# A minibinder against a Sel1 repeat protein

The target was a Sel1 repeat-containing protein from Sphingomonadales. Its site was mostly helical, with a stretch of nonpolar side chains bordered by polar and charged ones.

Target sequence: MKTQLTIALLLALATPSLAGMDWASARLEGAMSAYQTGDYRTARRGFQRLAEHGSAIAETMLGVMYAKGQGVRASAAVAAGWFHRAASRGYGPAQIALSDAFAHGQGVSRNVDDAYFWALAATTGGDRSAEASGRIRVTTLGRSLSRETRAEIGEEVHNWRPRAQRER

The binder had 65 residues and met the site with two helices.

Starting binder sequence: KKLSKETRKFLLKAIKFMKKEFKKLEKAVKKGKSEQEVQNIMTDIGIRYNVNSTLFEAHLEKDRR

Structure prediction before any mutation:
Amino acid sequence: MKTQLTIALLLALATPSLAGMDWASARLEGAMSAYQTGDYRTARRGFQRLAEHGSAIAETMLGVMYAKGQGVRASAAVAAGWFHRAASRGYGPAQIALSDAFAHGQGVSRNVDDAYFWALAATTGGDRSAEASGRIRVTTLGRSLSRETRAEIGEEVHNWRPRAQRER
Amino acid sequence: KKLSKETRKFLLKAIKFMKKEFKKLEKAVKKGKSEQEVQNIMTDIGIRYNVNSTLFEAHLEKDRR
């Protein structure tokens, strides 16, 4: 009888194709659909809301949008910040993107050590494509690093990974 | 098992988008773009593929209910 109940019923009926999906997946599909059709304003709003709820996937897509100026003024620095947030959550695709940003100085100062760190982190993140991409980068970046530096970074990744898993 | 109508619709939309992304890669390779530019495009494709793969799994989970 209250207006709130009437509005909720109308909204539920207006989006029947997403019935049965959890909230985060339905929101992600909506944002990705808008992105794919070039509605970048809608896509950015959807990814921003998901990022506020801790979605590493949405944080990564925001990074892509800032790197390319899609619905926002392009900024490699802002893009690297979003990739860093997603990478810190253990999201392999973002770890690869952040590794590339450091390897090429895109939005951050070029830094082979940091590029190696994030590529190595991606090798165990659970995403098979990111793991393969990470192994390739570890090999190529590692050629410009001493054995001592590679060992030090390996220890840093090992110590970081348990802490990151505990923080969620 | 046969995919639901909703899941097939999602996949066809995702495939159409991914085809456009692969055409960007093909053009960059044909134009002799730098290793860095090609790598950046491949990383972008990987990110978008991962999002669509994640959504596909969500559709499969819904279809099982």

Every structure and effect on binding here was computed, so each is a plausible guess and not a measurement. Each mutant was built on the best design so far, the incumbent, and compared with it.

## The face around target Met32 and Tyr35

With arginine in place of binder Leu55, the predicted interaction lost strength against the incumbent. Leucine had rested against target Leu28, Glu29 and Met32, whereas the mutant could not be placed reliably. A charged group probably suited this largely greasy patch poorly, even with a glutamate nearby.

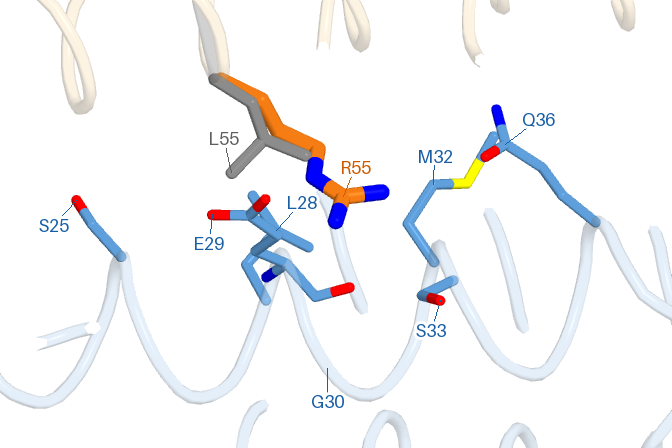
Arginine (orange) in place of binder Leu55 (gray), overlaid on the earlier pose, with target residues including Leu28, Glu29 and Met32 in blue. In every panel, a dashed line is a polar contact in that particular model; the discussion ignores those that don't recur across predictions.

For aspartate in place of binder Phe17, binding was expected to fall sharply. The ring, on the first helix, had lain against target Tyr35 and Gln36, and no dependable complex emerged for the mutant. Losing the ring and bringing a charge to that surface may both have been costly.

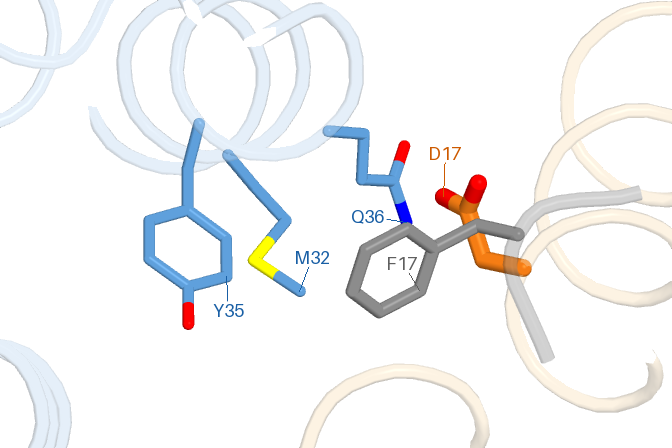
Aspartate in place of binder Phe17, overlaid on the earlier pose beside target Met32, Tyr35 and Gln36.

Asparagine in place of binder Phe17 made little difference to predicted binding. It still touched target Gln36 but no longer Tyr35. Among other shifts, binder Arg65 gained a salt bridge to target Asp22, and binder Asn52 lost its hydrogen bond to target Gln36. A neutral amide seemed more tolerable than a carboxylate in this design, but the swap was not kept.

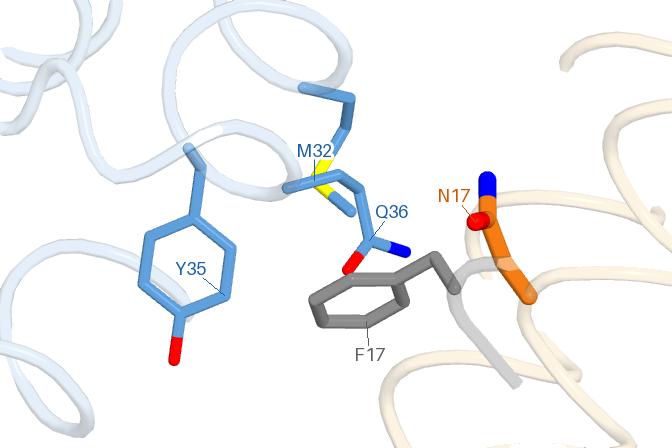
Asparagine in place of binder Phe17, with target Met32, Tyr35 and Gln36.

## The nonpolar middle of the site

The predicted change in binding for methionine in place of binder Val51 was a large decrease. Valine, on the second helix, had nestled among target Leu28, Met32, Ile57 and Met61, while the mutant's placement was uncertain. Since methionine is also nonpolar, its greater length or different shape was the likelier problem.

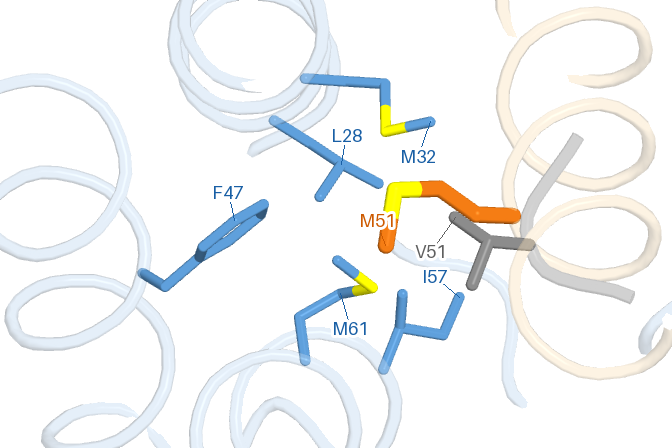
Methionine in place of binder Val51, with target Leu28, Met32, Phe47, Ile57 and Met61.

With lysine in place of binder Ile47, the modelled interaction lost much of its strength. Isoleucine had leaned on target Thr60 and Val64, and the mutant found no convincing fit. Burying a lysine there would presumably strip water from its charge without supplying an acidic partner.

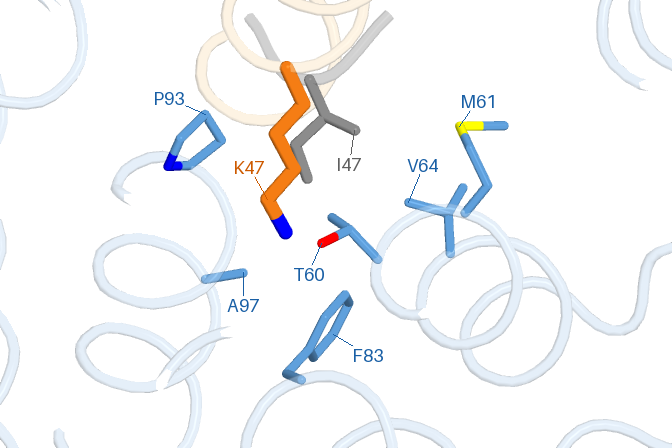
Lysine in place of binder Ile47, overlaid on the earlier pose near target Thr60, Met61 and Val64.

For alanine in place of binder Leu55, binding was expected to drop steeply. No reliable arrangement was found, but a methyl group could hardly span target Leu28, Glu29 and Met32 as leucine had. Together with the arginine mutant, this suggested that the position needed both bulk and nonpolar character.

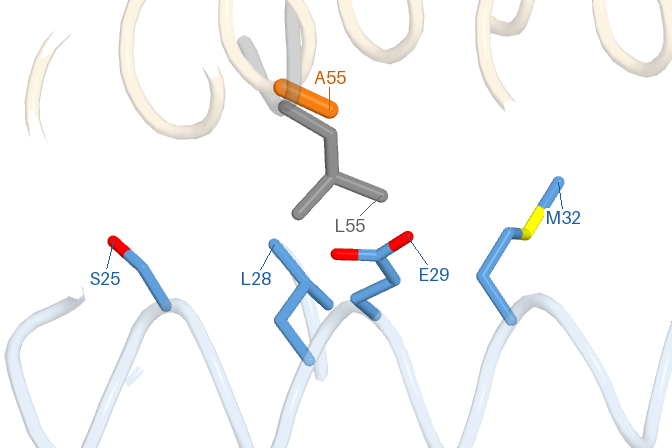
Alanine in place of binder Leu55, overlaid on the earlier pose beside target Leu28, Glu29 and Met32.

Tryptophan in place of binder Val51 gave a far worse predicted binder. Its position on the target was unresolved. Like methionine, the large indole probably overfilled the space between target Leu28, Met32, Ile57 and Met61, since extra nonpolar surface helps only where there is room for it.

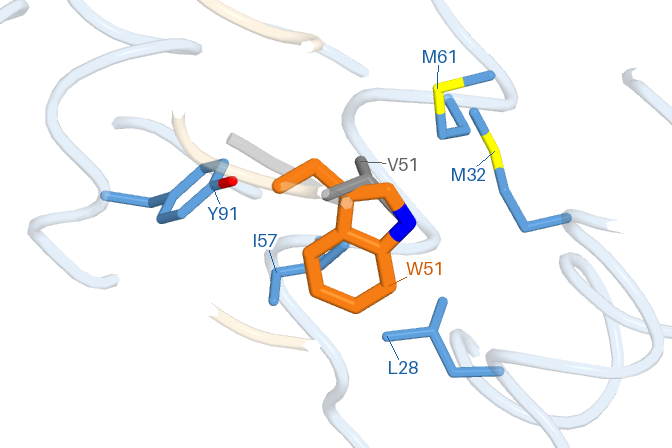
Tryptophan in place of binder Val51, overlaid on the earlier pose among target Leu28, Met32, Ile57 and Met61.

The computed change in binding for methionine in place of binder Thr54 was negligible. Threonine had touched target Ile57, and methionine reached Leu28 as well. This position apparently had room to spare, though the cost of ordering a flexible chain may have offset the added contact. The starting design remained the incumbent.

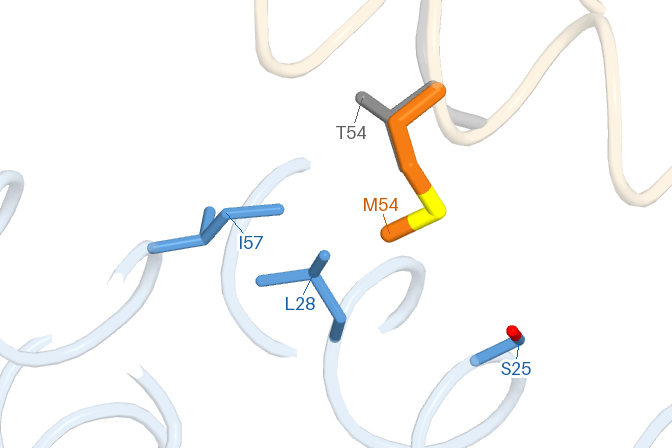
Methionine in place of binder Thr54, with target Ser25, Leu28 and Ile57.

## The rim from target Ser17 to Gln36

With arginine in place of binder Lys62, the predicted interaction gained strength, and this mutant became the incumbent. Near the end of the second helix, both residues hydrogen-bonded to the backbone of target Ser17 and lay against Gly20 and Met21. Arginine's flat guanidinium group offers more ways to donate hydrogen bonds, but the unchanged contacts did not explain the gain.

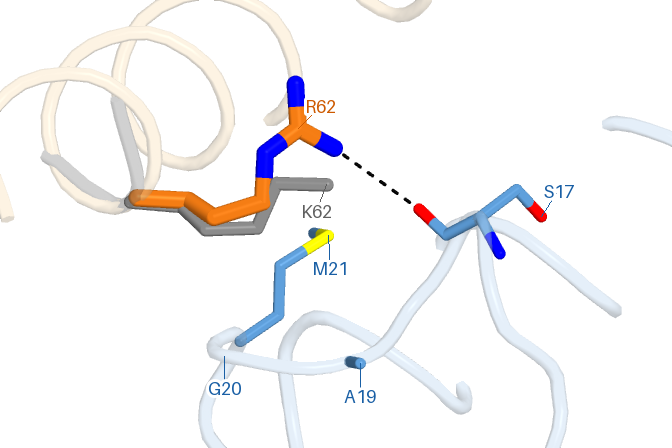
Arginine in place of binder Lys62, with target Ser17, Gly20 and Met21.

For glutamine in place of binder Phe10, binding was expected to fall. Either side chain only grazed target Glu29. Elsewhere, binder Gln39 and Asn50 gained contacts while binder Arg48, Arg62 and Arg65 lost some. The ring may have mattered indirectly, perhaps by steadying the binder's first helix.

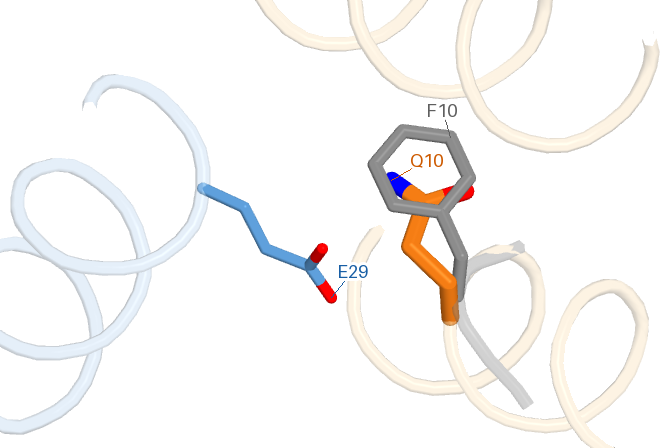
Glutamine in place of binder Phe10, with target Glu29.

Lysine in place of binder Ala14 produced a much poorer binder in the prediction. Alanine had merely brushed target Gln36, yet the mutant had no trustworthy bound structure. A small residue with little contact can still occupy a tight spot, and a long, charged chain may not have fitted here.

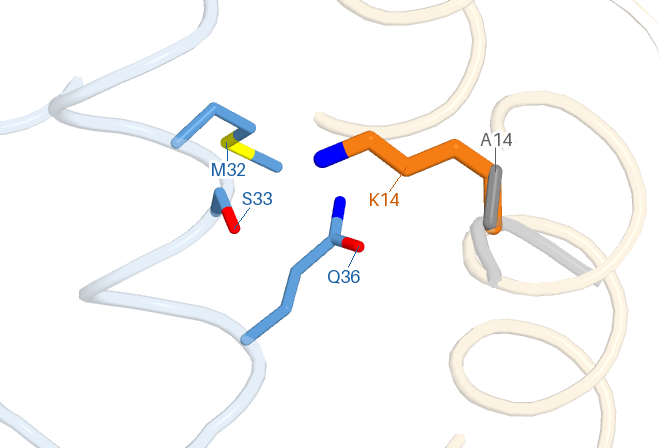
Lysine in place of binder Ala14, overlaid on the earlier pose near target Met32, Ser33 and Gln36.

The predicted change in binding for leucine in place of binder Asn52 was an increase. Asparagine's hydrogen bond to target Gln36 gave way to packing against target Met32, and binder Lys13 now lay against that glutamine. Covering the methionine was plausibly worth more than a hydrogen bond for which water could compete. Leu52 joined Arg62 in the incumbent.

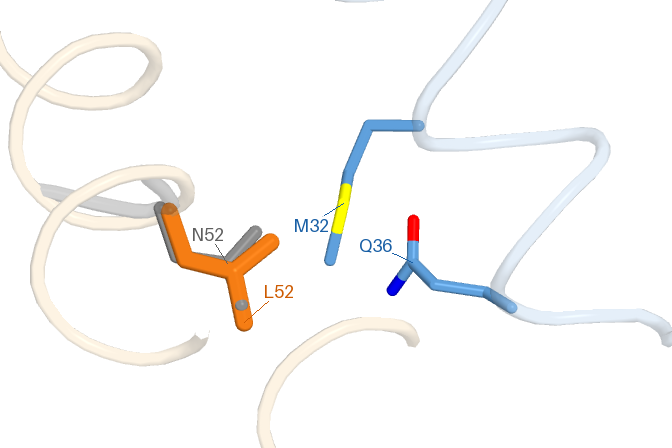
Leucine in place of binder Asn52, with target Met32 and Gln36.

With asparagine in place of binder Phe17, now on this incumbent, the modelled interaction weakened greatly. The ring had still covered target Tyr35 and Gln36, and this time the mutant could not be positioned with confidence. The same swap had been neutral before Arg62 and Leu52 arrived. Perhaps Leu52 favored a nonpolar neighbor, though the contacts did not establish this. Tolerance in one design need not transfer to another.

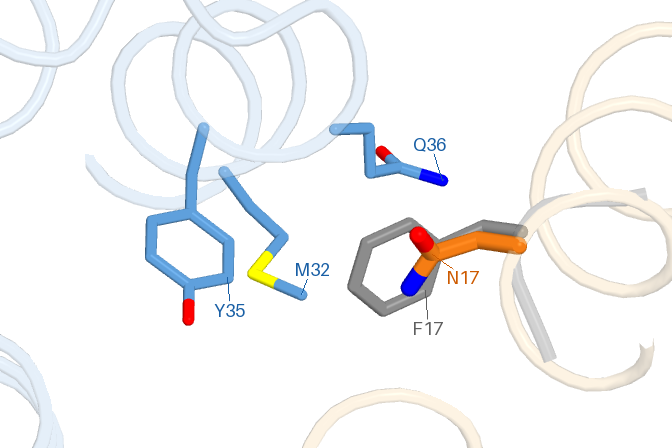
Asparagine in place of binder Phe17, overlaid on the earlier pose beside target Met32, Tyr35 and Gln36.

For asparagine in place of binder Phe10, binding was expected to fall a long way. No clear binding arrangement emerged, which the ring's faint contact with target Glu29 could not explain. Both amides tried here had fared worse than phenylalanine, consistent with a structural role for the ring.

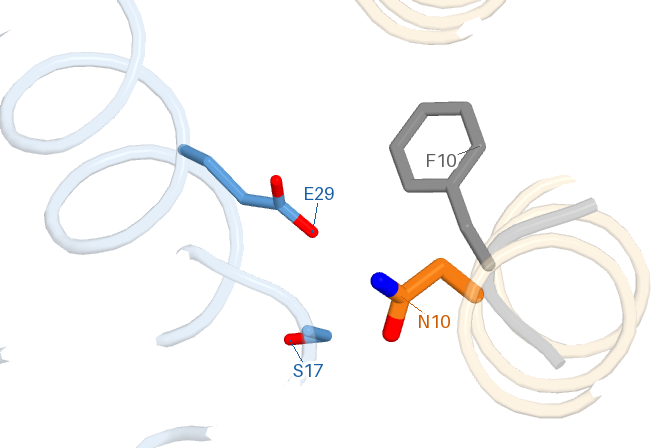
Asparagine in place of binder Phe10, overlaid on the earlier pose near target Ser17 and Glu29.

## Along the binder's second helix

Phenylalanine in place of binder Arg48 gave a far better predicted binder. Arginine had touched target Met32, Tyr35 and Lys68 and hydrogen-bonded to the tyrosine, but its positive charge sat close to the lysine's. Phenylalanine settled against target Tyr35, Met61 and Val64. Relief of repulsion and better nonpolar packing probably both contributed.

Elsewhere, binder Phe17 reached target Met32, and binder Gln36 gained a hydrogen bond to target Gln106. Against this, binder Val51 lost touch with target Leu28, and binder Lys24 came near the like charge of target Lys68. Phe48 was carried forward.

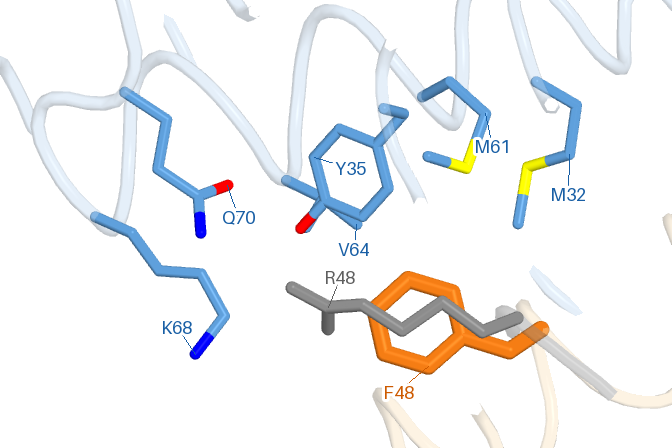
Phenylalanine in place of binder Arg48, with target Tyr35, Met61, Val64 and Lys68.

The expected change in binding for serine in place of binder Asn50 was essentially none. Asparagine had hydrogen-bonded to target Tyr91 and Asp127 and rested on Tyr91 and Pro93. Serine kept only the bond to Asp127, suggesting that the other contacts added little on balance. Asn50 stayed.

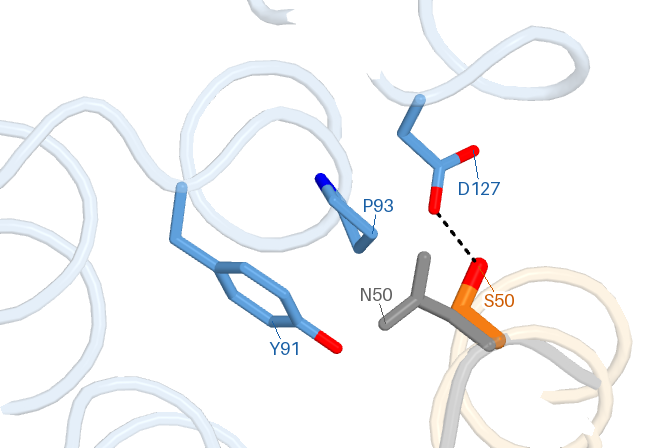
Serine in place of binder Asn50, with target Tyr91, Pro93 and Asp127.

With alanine in place of binder Glu61, the predicted interaction kept roughly the incumbent's strength. Neither residue made a lasting contact with the target, and both suit a helix, so there was probably little to gain or lose. The swap was not adopted.

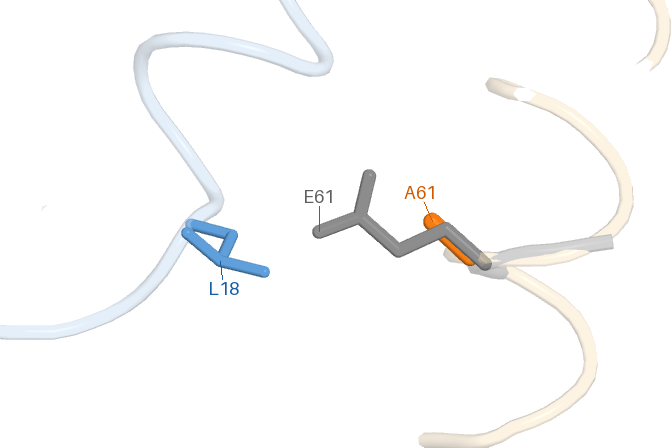
Alanine in place of binder Glu61, with target Leu18.

## The interface as a whole

The best design carried phenylalanine in place of Arg48, leucine in place of Asn52 and arginine in place of Lys62. It was predicted to bind far better than the starting design, with a confidently modelled interface.

Final binder sequence: KKLSKETRKFLLKAIKFMKKEFKKLEKAVKKGKSEQEVQNIMTDIGIFYNVLSTLFEAHLERDRR

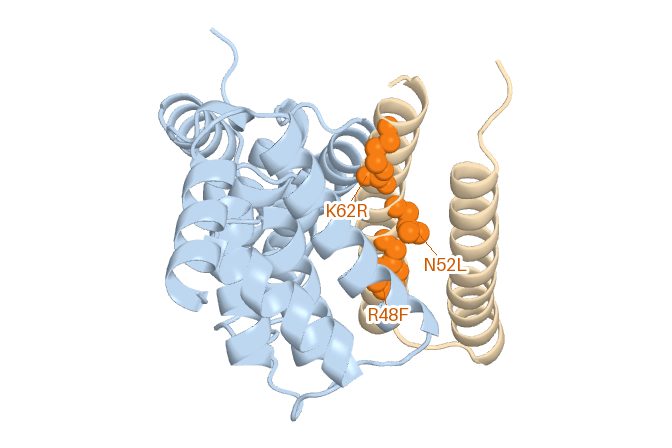
The final complex, with the target pale blue, the binder pale orange, and binder Phe48, Leu52 and Arg62 as orange spheres.

The predictions favored a nonpolar strip on the binder's second helix, made of Ile47, Phe48, Val51, Leu52 and Leu55, covering target Leu28, Met32, Tyr35, Ile57, Met61 and Val64. Among the side chains tried, they preferred isoleucine at 47, an aromatic ring at 48, compact valine at 51, and leucine at 52 and 55. On the first helix they favored phenylalanine at 10 and 17, with a small residue at 14.

Polar contacts bordered this strip. Arginine was preferred at binder position 62, where it formed a salt bridge with target Glu29 in the final complex. Binder Asp44 paired with target Lys68, and binder Thr43 hydrogen-bonded to target Asp100 and Arg137, though neither position was varied. Binder positions 50, 54 and 61 each tolerated the swap tried.

The predictions argued against charge in the nonpolar strip, including a positive group at binder position 48 beside target Lys68. They also disfavored enlarging binder Val51, shrinking Leu55, putting a long charged chain at Ala14, and trading Phe10 or Phe17 for polar side chains.